The target is a YlxR family protein from a Tissierellia bacterium.

Target sequence: MKTRKTPLRKCVGCGEHKDKRELIRVVRSKEGQISIDPTGKLNGRGAYLCNTIACLDKAIKEKSLQRSFKSMINQETIDELRRNMEK

Starting nanobody, numbered sequentially along the chain: QVQLVESGGGLVQAGGSLRLSCAASGATSSVRAFTWFRQAPGKEREFVAAVIWKTGSTTYLPSVKGRFTISRDNAKNTVYLQMSSLKPEDTAVYYCGGSKSLNVGDEEDADYWGQGTQVTVSS

Computed backbone of the complex, before any changes:
Amino acid sequence: MKTRKTPLRKCVGCGEHKDKRELIRVVRSKEGQISIDPTGKLNGRGAYLCNTIACLDKAIKEKSLQRSFKSMINQETIDELRRNMEK
Amino acid sequence: QVQLVESGGGLVQAGGSLRLSCAASGATSSVRAFTWFRQAPGKEREFVAAVIWKTGSTTYLPSVKGRFTISRDNAKNTVYLQMSSLKPEDTAVYYCGGSKSLNVGDEEDADYWGQGTQVTVSS
Repeated sequence: MKTRKTPLRKCVGCGEHKDKRELIRVVRSKEGQISIDPTGKLNGRGAYLCNTIACLDKAIKEKSLQRSFKSMINQETIDELRRNMEK
Repeated sequence: QVQLVESGGGLVQAGGSLRLSCAASGATSSVRAFTWFRQAPGKEREFVAAVIWKTGSTTYLPSVKGRFTISRDNAKNTVYLQMSSLKPEDTAVYYCGGSKSLNVGDEEDADYWGQGTQVTVSS
């Protein structure tokens, strides 16, 4: 008996599959703008992360976030994403 | 359980402003995101804005971005929606939602709802 479905998504930082409710979506728009997307509905290339600086930093260092976006990520954008993550 | 109580709705002329409040009480430590949704007569409930509680990160429905601001007061466990440049199409019952999820774009994502507060924008 199901009252709610919560599909799994992979954190591109730590690589673990987690309930989507535990992750935050980051999106790269067609115009190249990268932002946090709590709705899951913004158009663009999306990736999921644990909402922690550790997973963000790992995803950037190992290029998994850049691969998801098929794009480089400038330092300004990295700094903005870090400000929006939990320690 | 968490209780959410909205206030601040009313009648306002187009171009005007209102500030809605959503006071949260109870076991609020489990709430990761607060949202505002709205429902016009005969329409489905529509996402308006969200704030991630621990980080302050916000997002908005595109048609309200730049006119509405969601904010939080951690000490009071209260979320606000400052609405400016109001239009008749903003007329709706506005609902505060609270969610244990970091993904909050659908009404099913909220675990708690307030009673709603009516906003009416006259032309």

Every structure and binding outcome described here is computed rather than measured.

## Design 1: position 102

What does L to W at position 102, in the binder's CDR3, do? It is predicted to weaken binding. L102 lies against target L23 and N51 and forms a backbone hydrogen bond with R21. With the larger ring, no reliable binding arrangement emerges, so the cause is unclear.

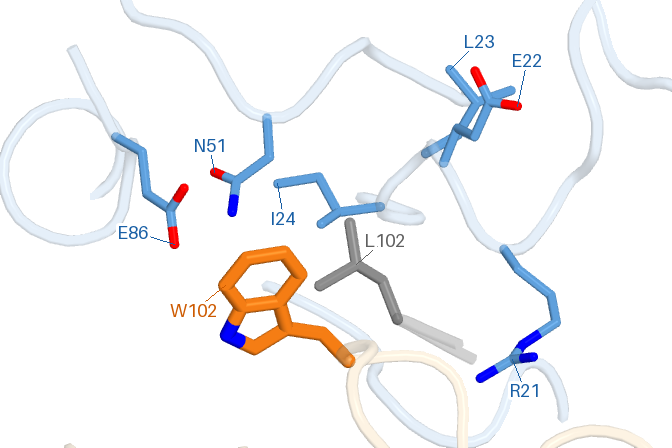
L to W at position 102 near target R21, L23 and N51, with the old side chain gray, the new one orange and target residues blue. Dashes in these pictures mark polar contacts in a single prediction; the text goes by what most predictions agree on, which may be fewer bonds.

## Design 2: position 59

How does T to Y at position 59, in CDR2, fare? It is expected to enhance affinity, and this design becomes the parent. T59 meets target P38, while Y59 also reaches T39 and L42. The broad ring probably covers this partly nonpolar loop better, though contacts elsewhere shift too.

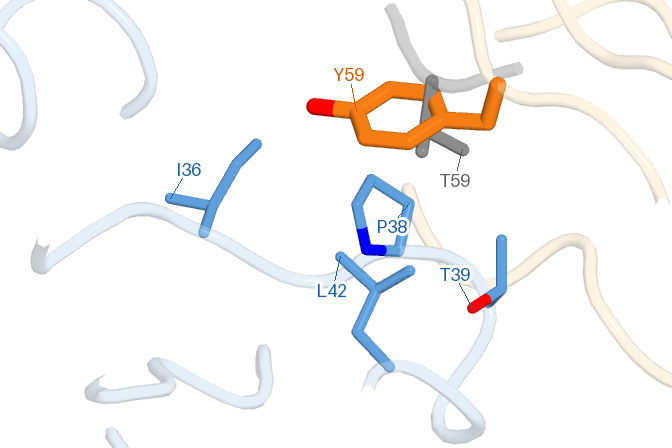
T to Y at position 59 beside target P38, T39 and L42.

## Design 3: positions 32, 103, 105 and 106

What follows from R to S at position 32, N to L at 103, G to R at 105 and D to N at 106? The design falls far behind in the prediction and cannot be placed reliably. The changes remove binder R32's salt bridge to target E86, D106's to K20 and K41, and N103's hydrogen-bonding amide. Any of these losses could matter.

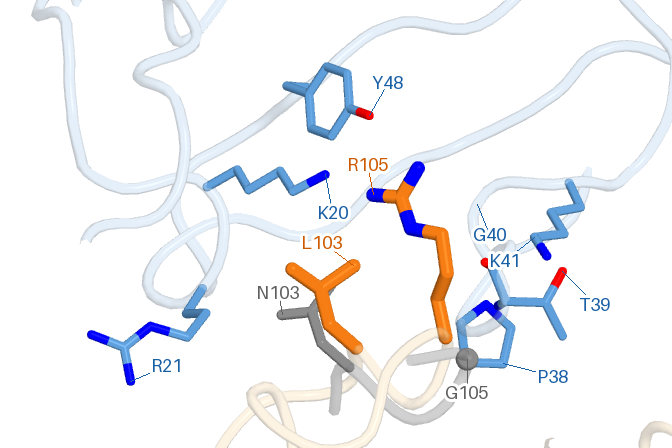
G to R at position 105 and N to L at 103 near target K20, R21 and K41.

## Design 4: positions 102 and 108

What about L to W at position 102 with E to S at 108? This is a poorer predicted binder. W102 rests on target I24 and N51, which the parent's leucine only grazes, and position 108 stays peripheral. The contacts do not explain the decline.

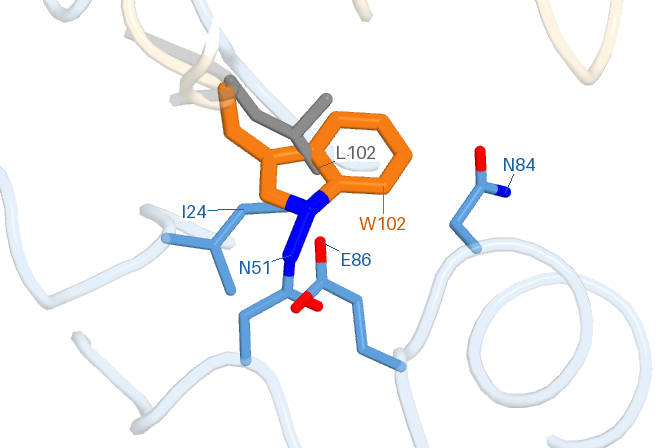
L to W at position 102 near target I24 and N51.

## Design 5: position 101

Does S to D at position 101, in CDR3, help? It is expected to reduce affinity, even though a faint contact with target R21 becomes a salt bridge. The pairing may not repay the cost of pulling water away from the charges.

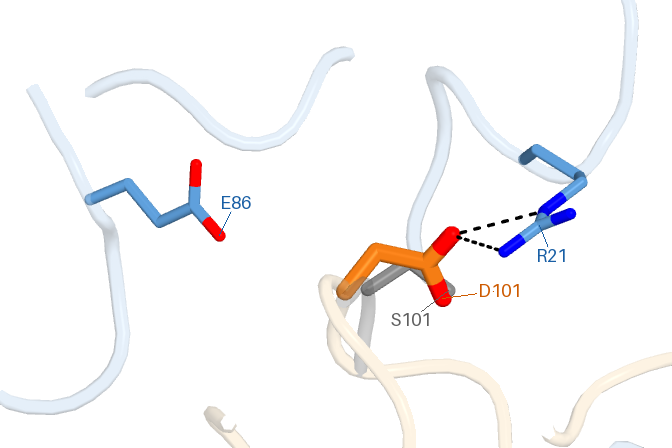
S to D at position 101 beside target R21.

## Design 6: positions 32, 101, 102 and 104

How do R to Y at position 32, S to R at 101, L to F at 102 and V to L at 104 combine? They come out behind in the prediction. F102 settles on target I24 and N51, but Y32 gives up the salt bridge to E86 and L104 loses T39. Binder R101 pairs with target E22 while approaching the like charge of R21. The costs cannot be separated.

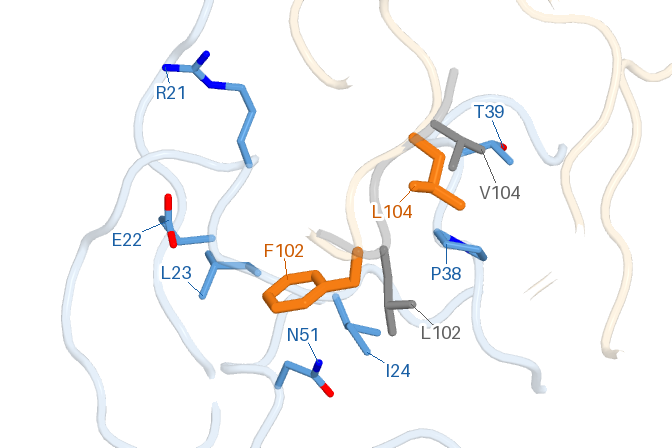
L to F at position 102 and V to L at 104 near target I24, P38, T39 and N51.

## Design 7: positions 55, 100, 105 and 108

What happens with T to Y at position 55, K to F at 100, G to L at 105 and E to R at 108? Predicted binding is much weaker, with no dependable model of the complex. All the old residues only skim the target. L105 may crowd target T39 and K41, or R108 may repel R4 and R21.

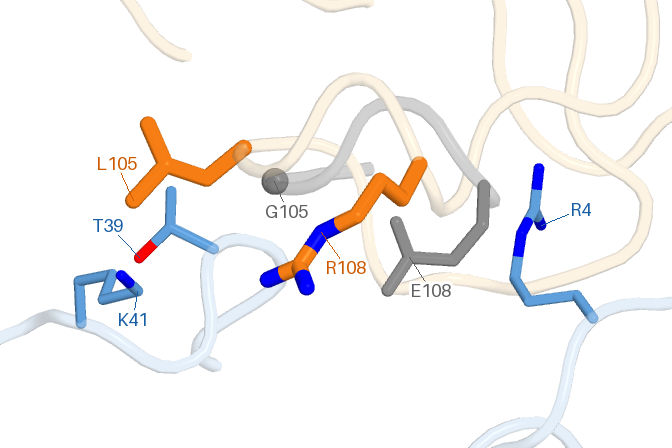
G to L at position 105 and E to R at 108 near target R4, T39 and K41.

## Design 8: positions 101 and 106

What do S to T at position 101 and D to Y at 106 bring? They are predicted to strengthen binding, and both are carried forward. T101, like serine, just brushes target R21. Position 106 trades salt bridges with target K20 and K41 for packing against K41, whose long hydrocarbon stem can suit a ring. Binder N103 also gains a hydrogen bond to the backbone of target R21. Neither change is tested alone.

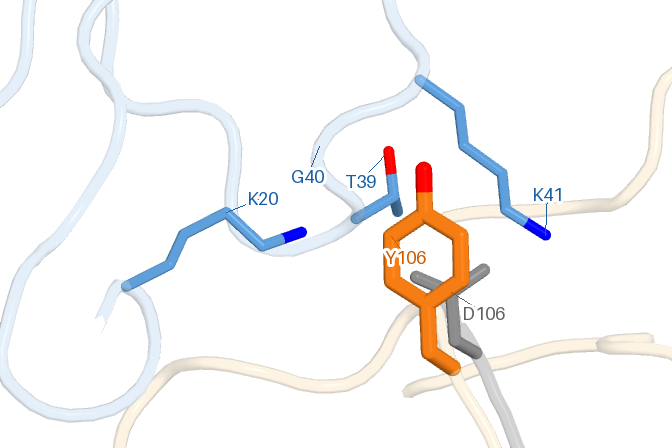
D to Y at position 106 near target K20 and K41.

## Design 9: positions 32, 103, 104 and 106

How do R to K at position 32, N to T at 103, V to P at 104 and Y to S at 106 fare? The design is a far poorer predicted binder, and its placement is uncertain. All the replaced residues engage the target. Proline lacks a backbone NH, which could cost the hydrogen bond between binder V104 and target P38, among other possible losses.

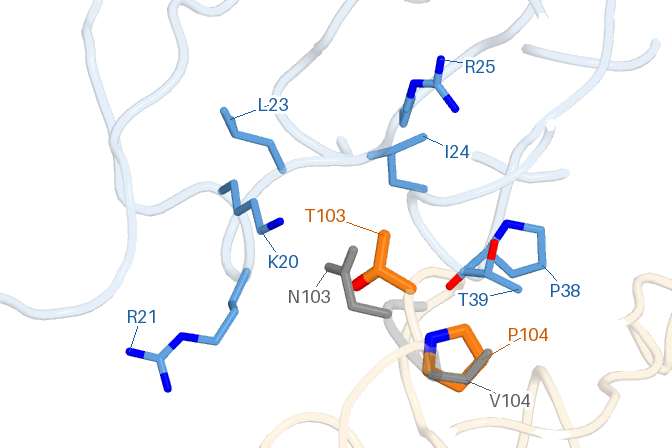
N to T at position 103 and V to P at 104 near target R21, L23 and P38.

## Design 10: positions 31, 34, 102 and 108

What about V to I at position 31, F to M at 34, L to W at 102 and E to S at 108? The design comes out ahead in the prediction and becomes the parent. Whereas L102 rests on target I24, W102 spreads over N51, N84, M85 and E86, and binder K54 gains a hydrogen bond to the E86 backbone. S108 stays peripheral, and the CDR1 positions 31 and 34 make no lasting target contact.

W102 and S108 also appear in design 4, so their value seems to depend on the changes at 31 and 34, those at 101 and 106, or both.

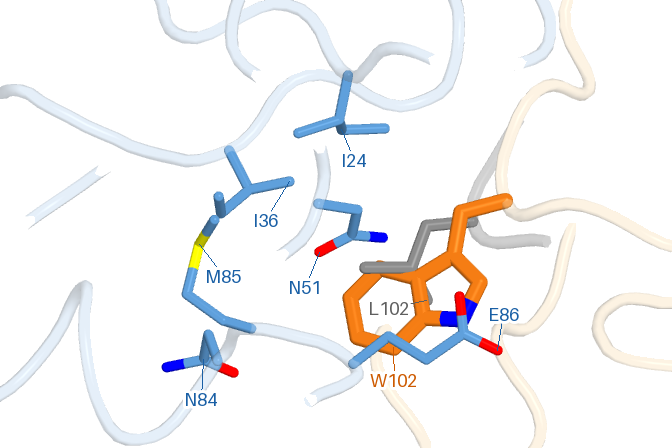
L to W at position 102 among target N51, N84, M85 and E86.

## Design 11: position 54

What does K to Y at position 54, in CDR2, do? It is expected to reduce affinity sharply. K54 hydrogen-bonds to the backbone of target M85 and E86, while Y54 finds no stable contact, and binder W102 loses M85. A flexible amine apparently reaches this backbone where a stiff ring cannot.

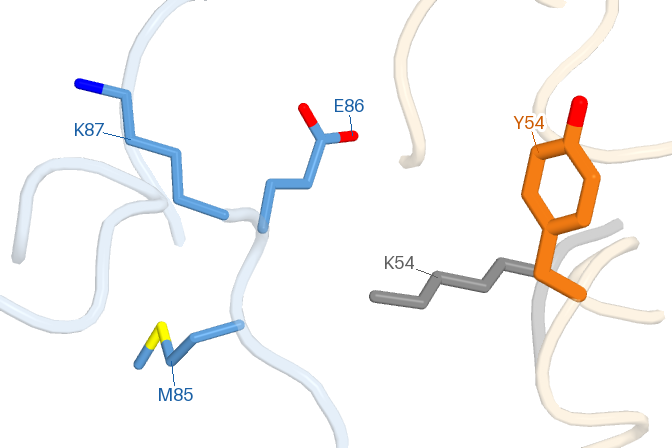
K to Y at position 54 near target M85 and E86.

## Design 12: positions 59, 103, 105 and 108

How do Y to W at position 59, N to Q at 103, G to A at 105 and S to V at 108 perform? They land far behind in the prediction, without a trustworthy binding arrangement. In the parent, N103 bonds to the backbone of target R21 and L23, and G105 bonds through its own backbone to K41. Even one added carbon might upset either geometry.

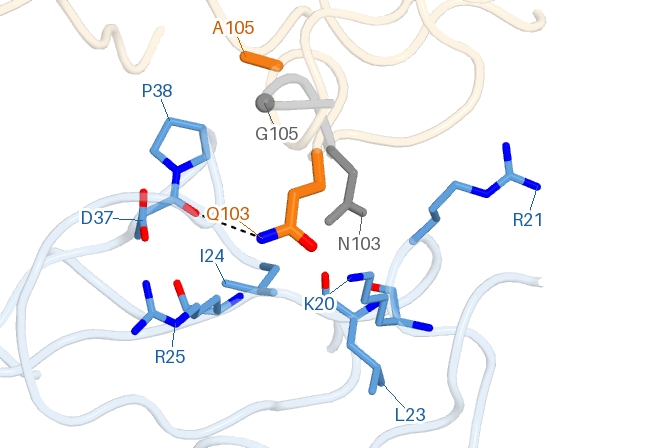
N to Q at position 103 and G to A at 105 near target R21, L23 and P38.

## Design 13: positions 59, 102, 106 and 108

What if starting residues return, with Y to T at position 59, W to L at 102, Y to D at 106 and S to E at 108? This is predicted to weaken binding greatly. T59 loses target P38, and L102 exchanges tryptophan's broad patch for I24. D106 regains its salt bridges and E108 engages target R4, but these apparently cannot replace the aromatic packing.

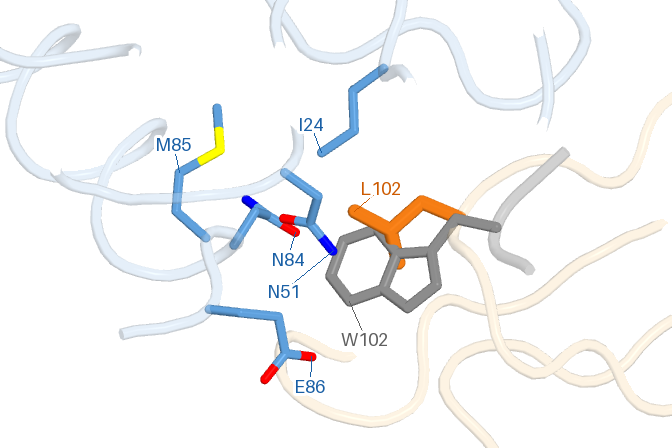
W to L at position 102 near target I24, N51, N84, M85 and E86.

## Design 14: position 59

And Y to W at position 59 alone? Predicted affinity is about level, and the parent stays. W59 keeps target P38 and T39 and adds I36 and L42, so either ring seems sufficient. This suggests that design 12 suffers mainly from its other changes.

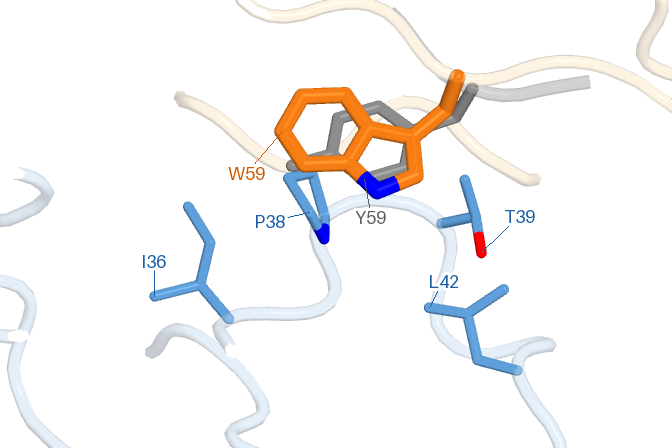
Y to W at position 59 beside target I36, P38, T39 and L42.

## Design 15: position 103

What does N to K at position 103 do? It gives a much poorer predicted binder. Lysine keeps the hydrogen bond to the backbone of target R21 but loses that to L23. Contacts shift widely, and binder R32 loses target E86. The long, charged side chain probably fits poorly where a short amide sits.

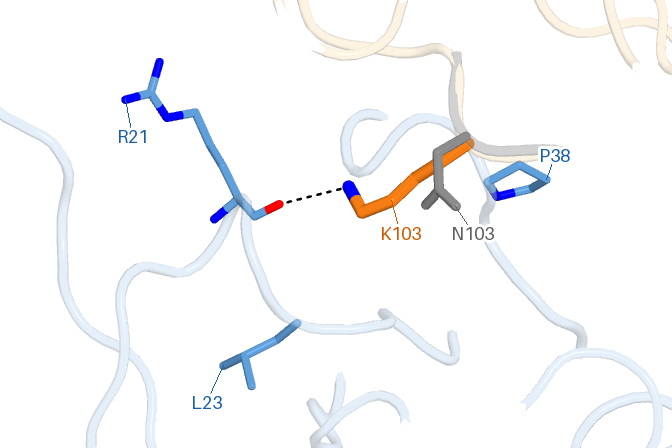
N to K at position 103 near target R21 and L23, with the old binder laid onto the new pose.

## Design 16: positions 59, 101, 102 and 108

What comes of Y to T at position 59, T to K at 101, W to L at 102 and S to D at 108? Affinity is expected to drop steeply, and no credible complex emerges. As in design 13, the rings covering target P38 and the N84 to E86 stretch are gone. K101 may also repel target R21.

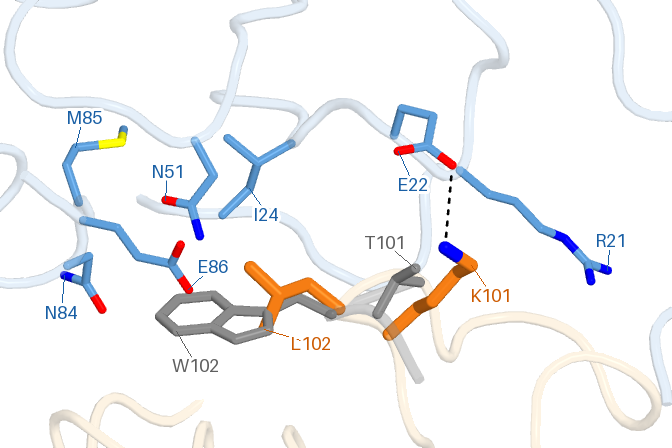
W to L at position 102 and T to K at 101 near target R21, N84, M85 and E86.

## Design 17: position 103

How does N to L at position 103 compare? It is predicted to weaken binding markedly. Leucine leans on target K20 and R21, but its side chain cannot make asparagine's hydrogen bonds to the backbone of R21 and L23. Since the two are similar in size, polar geometry appears to be what counts.

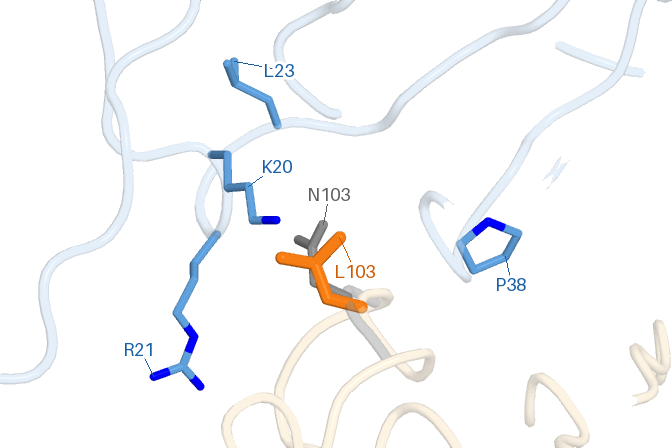
N to L at position 103 near target K20, R21 and L23.

## Design 18: positions 55, 59, 105 and 108

What about T to Y at position 55, Y to I at 59, G to A at 105 and S to E at 108? The design comes out far behind in the prediction, with its placement unresolved. Losing the ring over target P38 and T39, or enlarging the glycine beside K41, could be responsible.

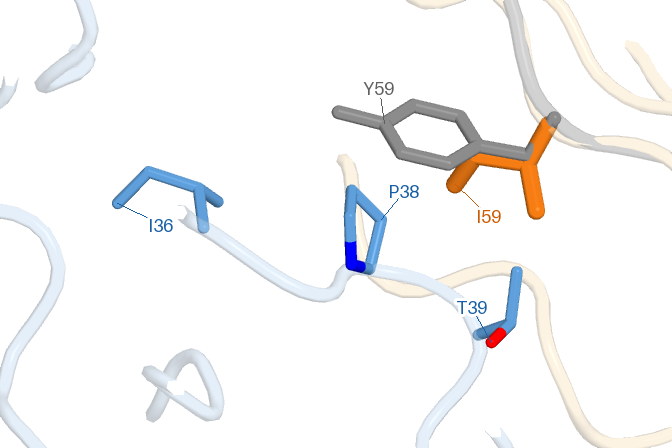
Y to I at position 59 near target I36, P38 and T39, with the variant laid onto the earlier design's pose.

## Design 19: positions 57 and 105

What do S to A at position 57 and G to P at 105 do? They are expected to reduce affinity greatly and yield no reliable complex. S57, in CDR2, only grazes target N84, while G105's backbone bonds to K41. Proline's restricted backbone is the likelier cause, though it is not tested alone.

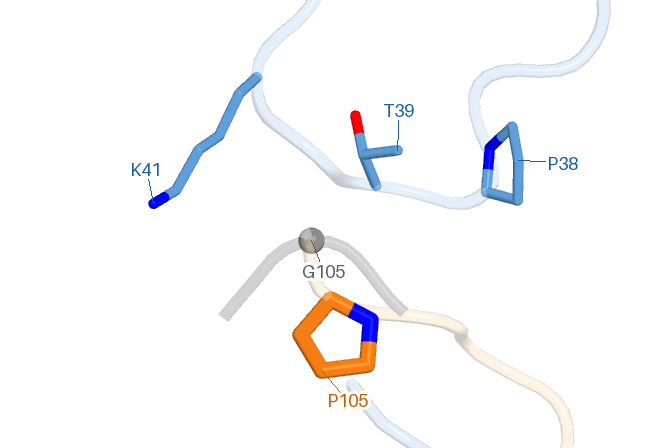
G to P at position 105 near target P38, T39 and K41.

## What the predictions favor

Design 10 is the best overall, a far better predicted binder than the start, with a confidently modelled interface. It carries the changes I31, M34, Y59, T101, W102, Y106 and S108.

Its sequence: QVQLVESGGGLVQAGGSLRLSCAASGATSSIRAMTWFRQAPGKEREFVAAVIWKTGSTYYLPSVKGRFTISRDNAKNTVYLQMSSLKPEDTAVYYCGGSKTWNVGYESDADYWGQGTQVTVSS

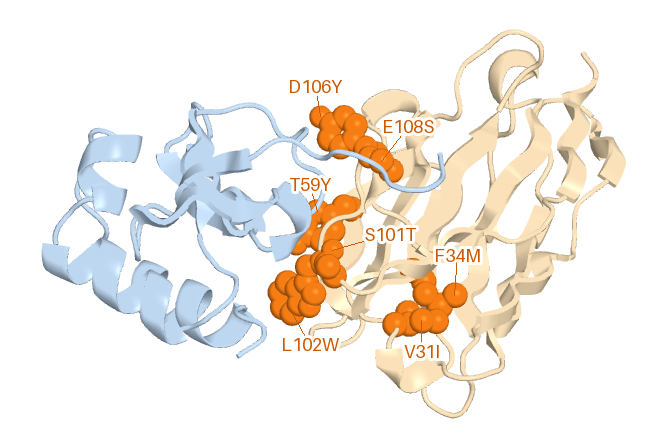
The whole final complex, with the target pale blue, the binder pale orange and side chains that differ from the start as orange spheres.

The predictions favor aromatic packing around precise backbone hydrogen bonds. Binder position 59 suits Y or W over target P38 and T39, alongside binder F47, I52 and V104. Y106 lies against target K41. W102 covers target N51 and N84 to E86, but is favored only in the company of other changes.

The clearest polar preferences are binder N103, for the backbone of target R21 and L23, and K54, for that of M85 and E86. The model also retains backbone bonds from binder V104 and G105 to target P38 and K41, and salt bridges from binder R32 and D111 to target E86 and R21, though none is tested in isolation.

The predictions argue against K or L at binder position 103, Y at 54 and D at 101, despite that aspartate's salt bridge. Replacing G105 also looks risky: every design that does so falls far behind in the prediction, although always with other changes present.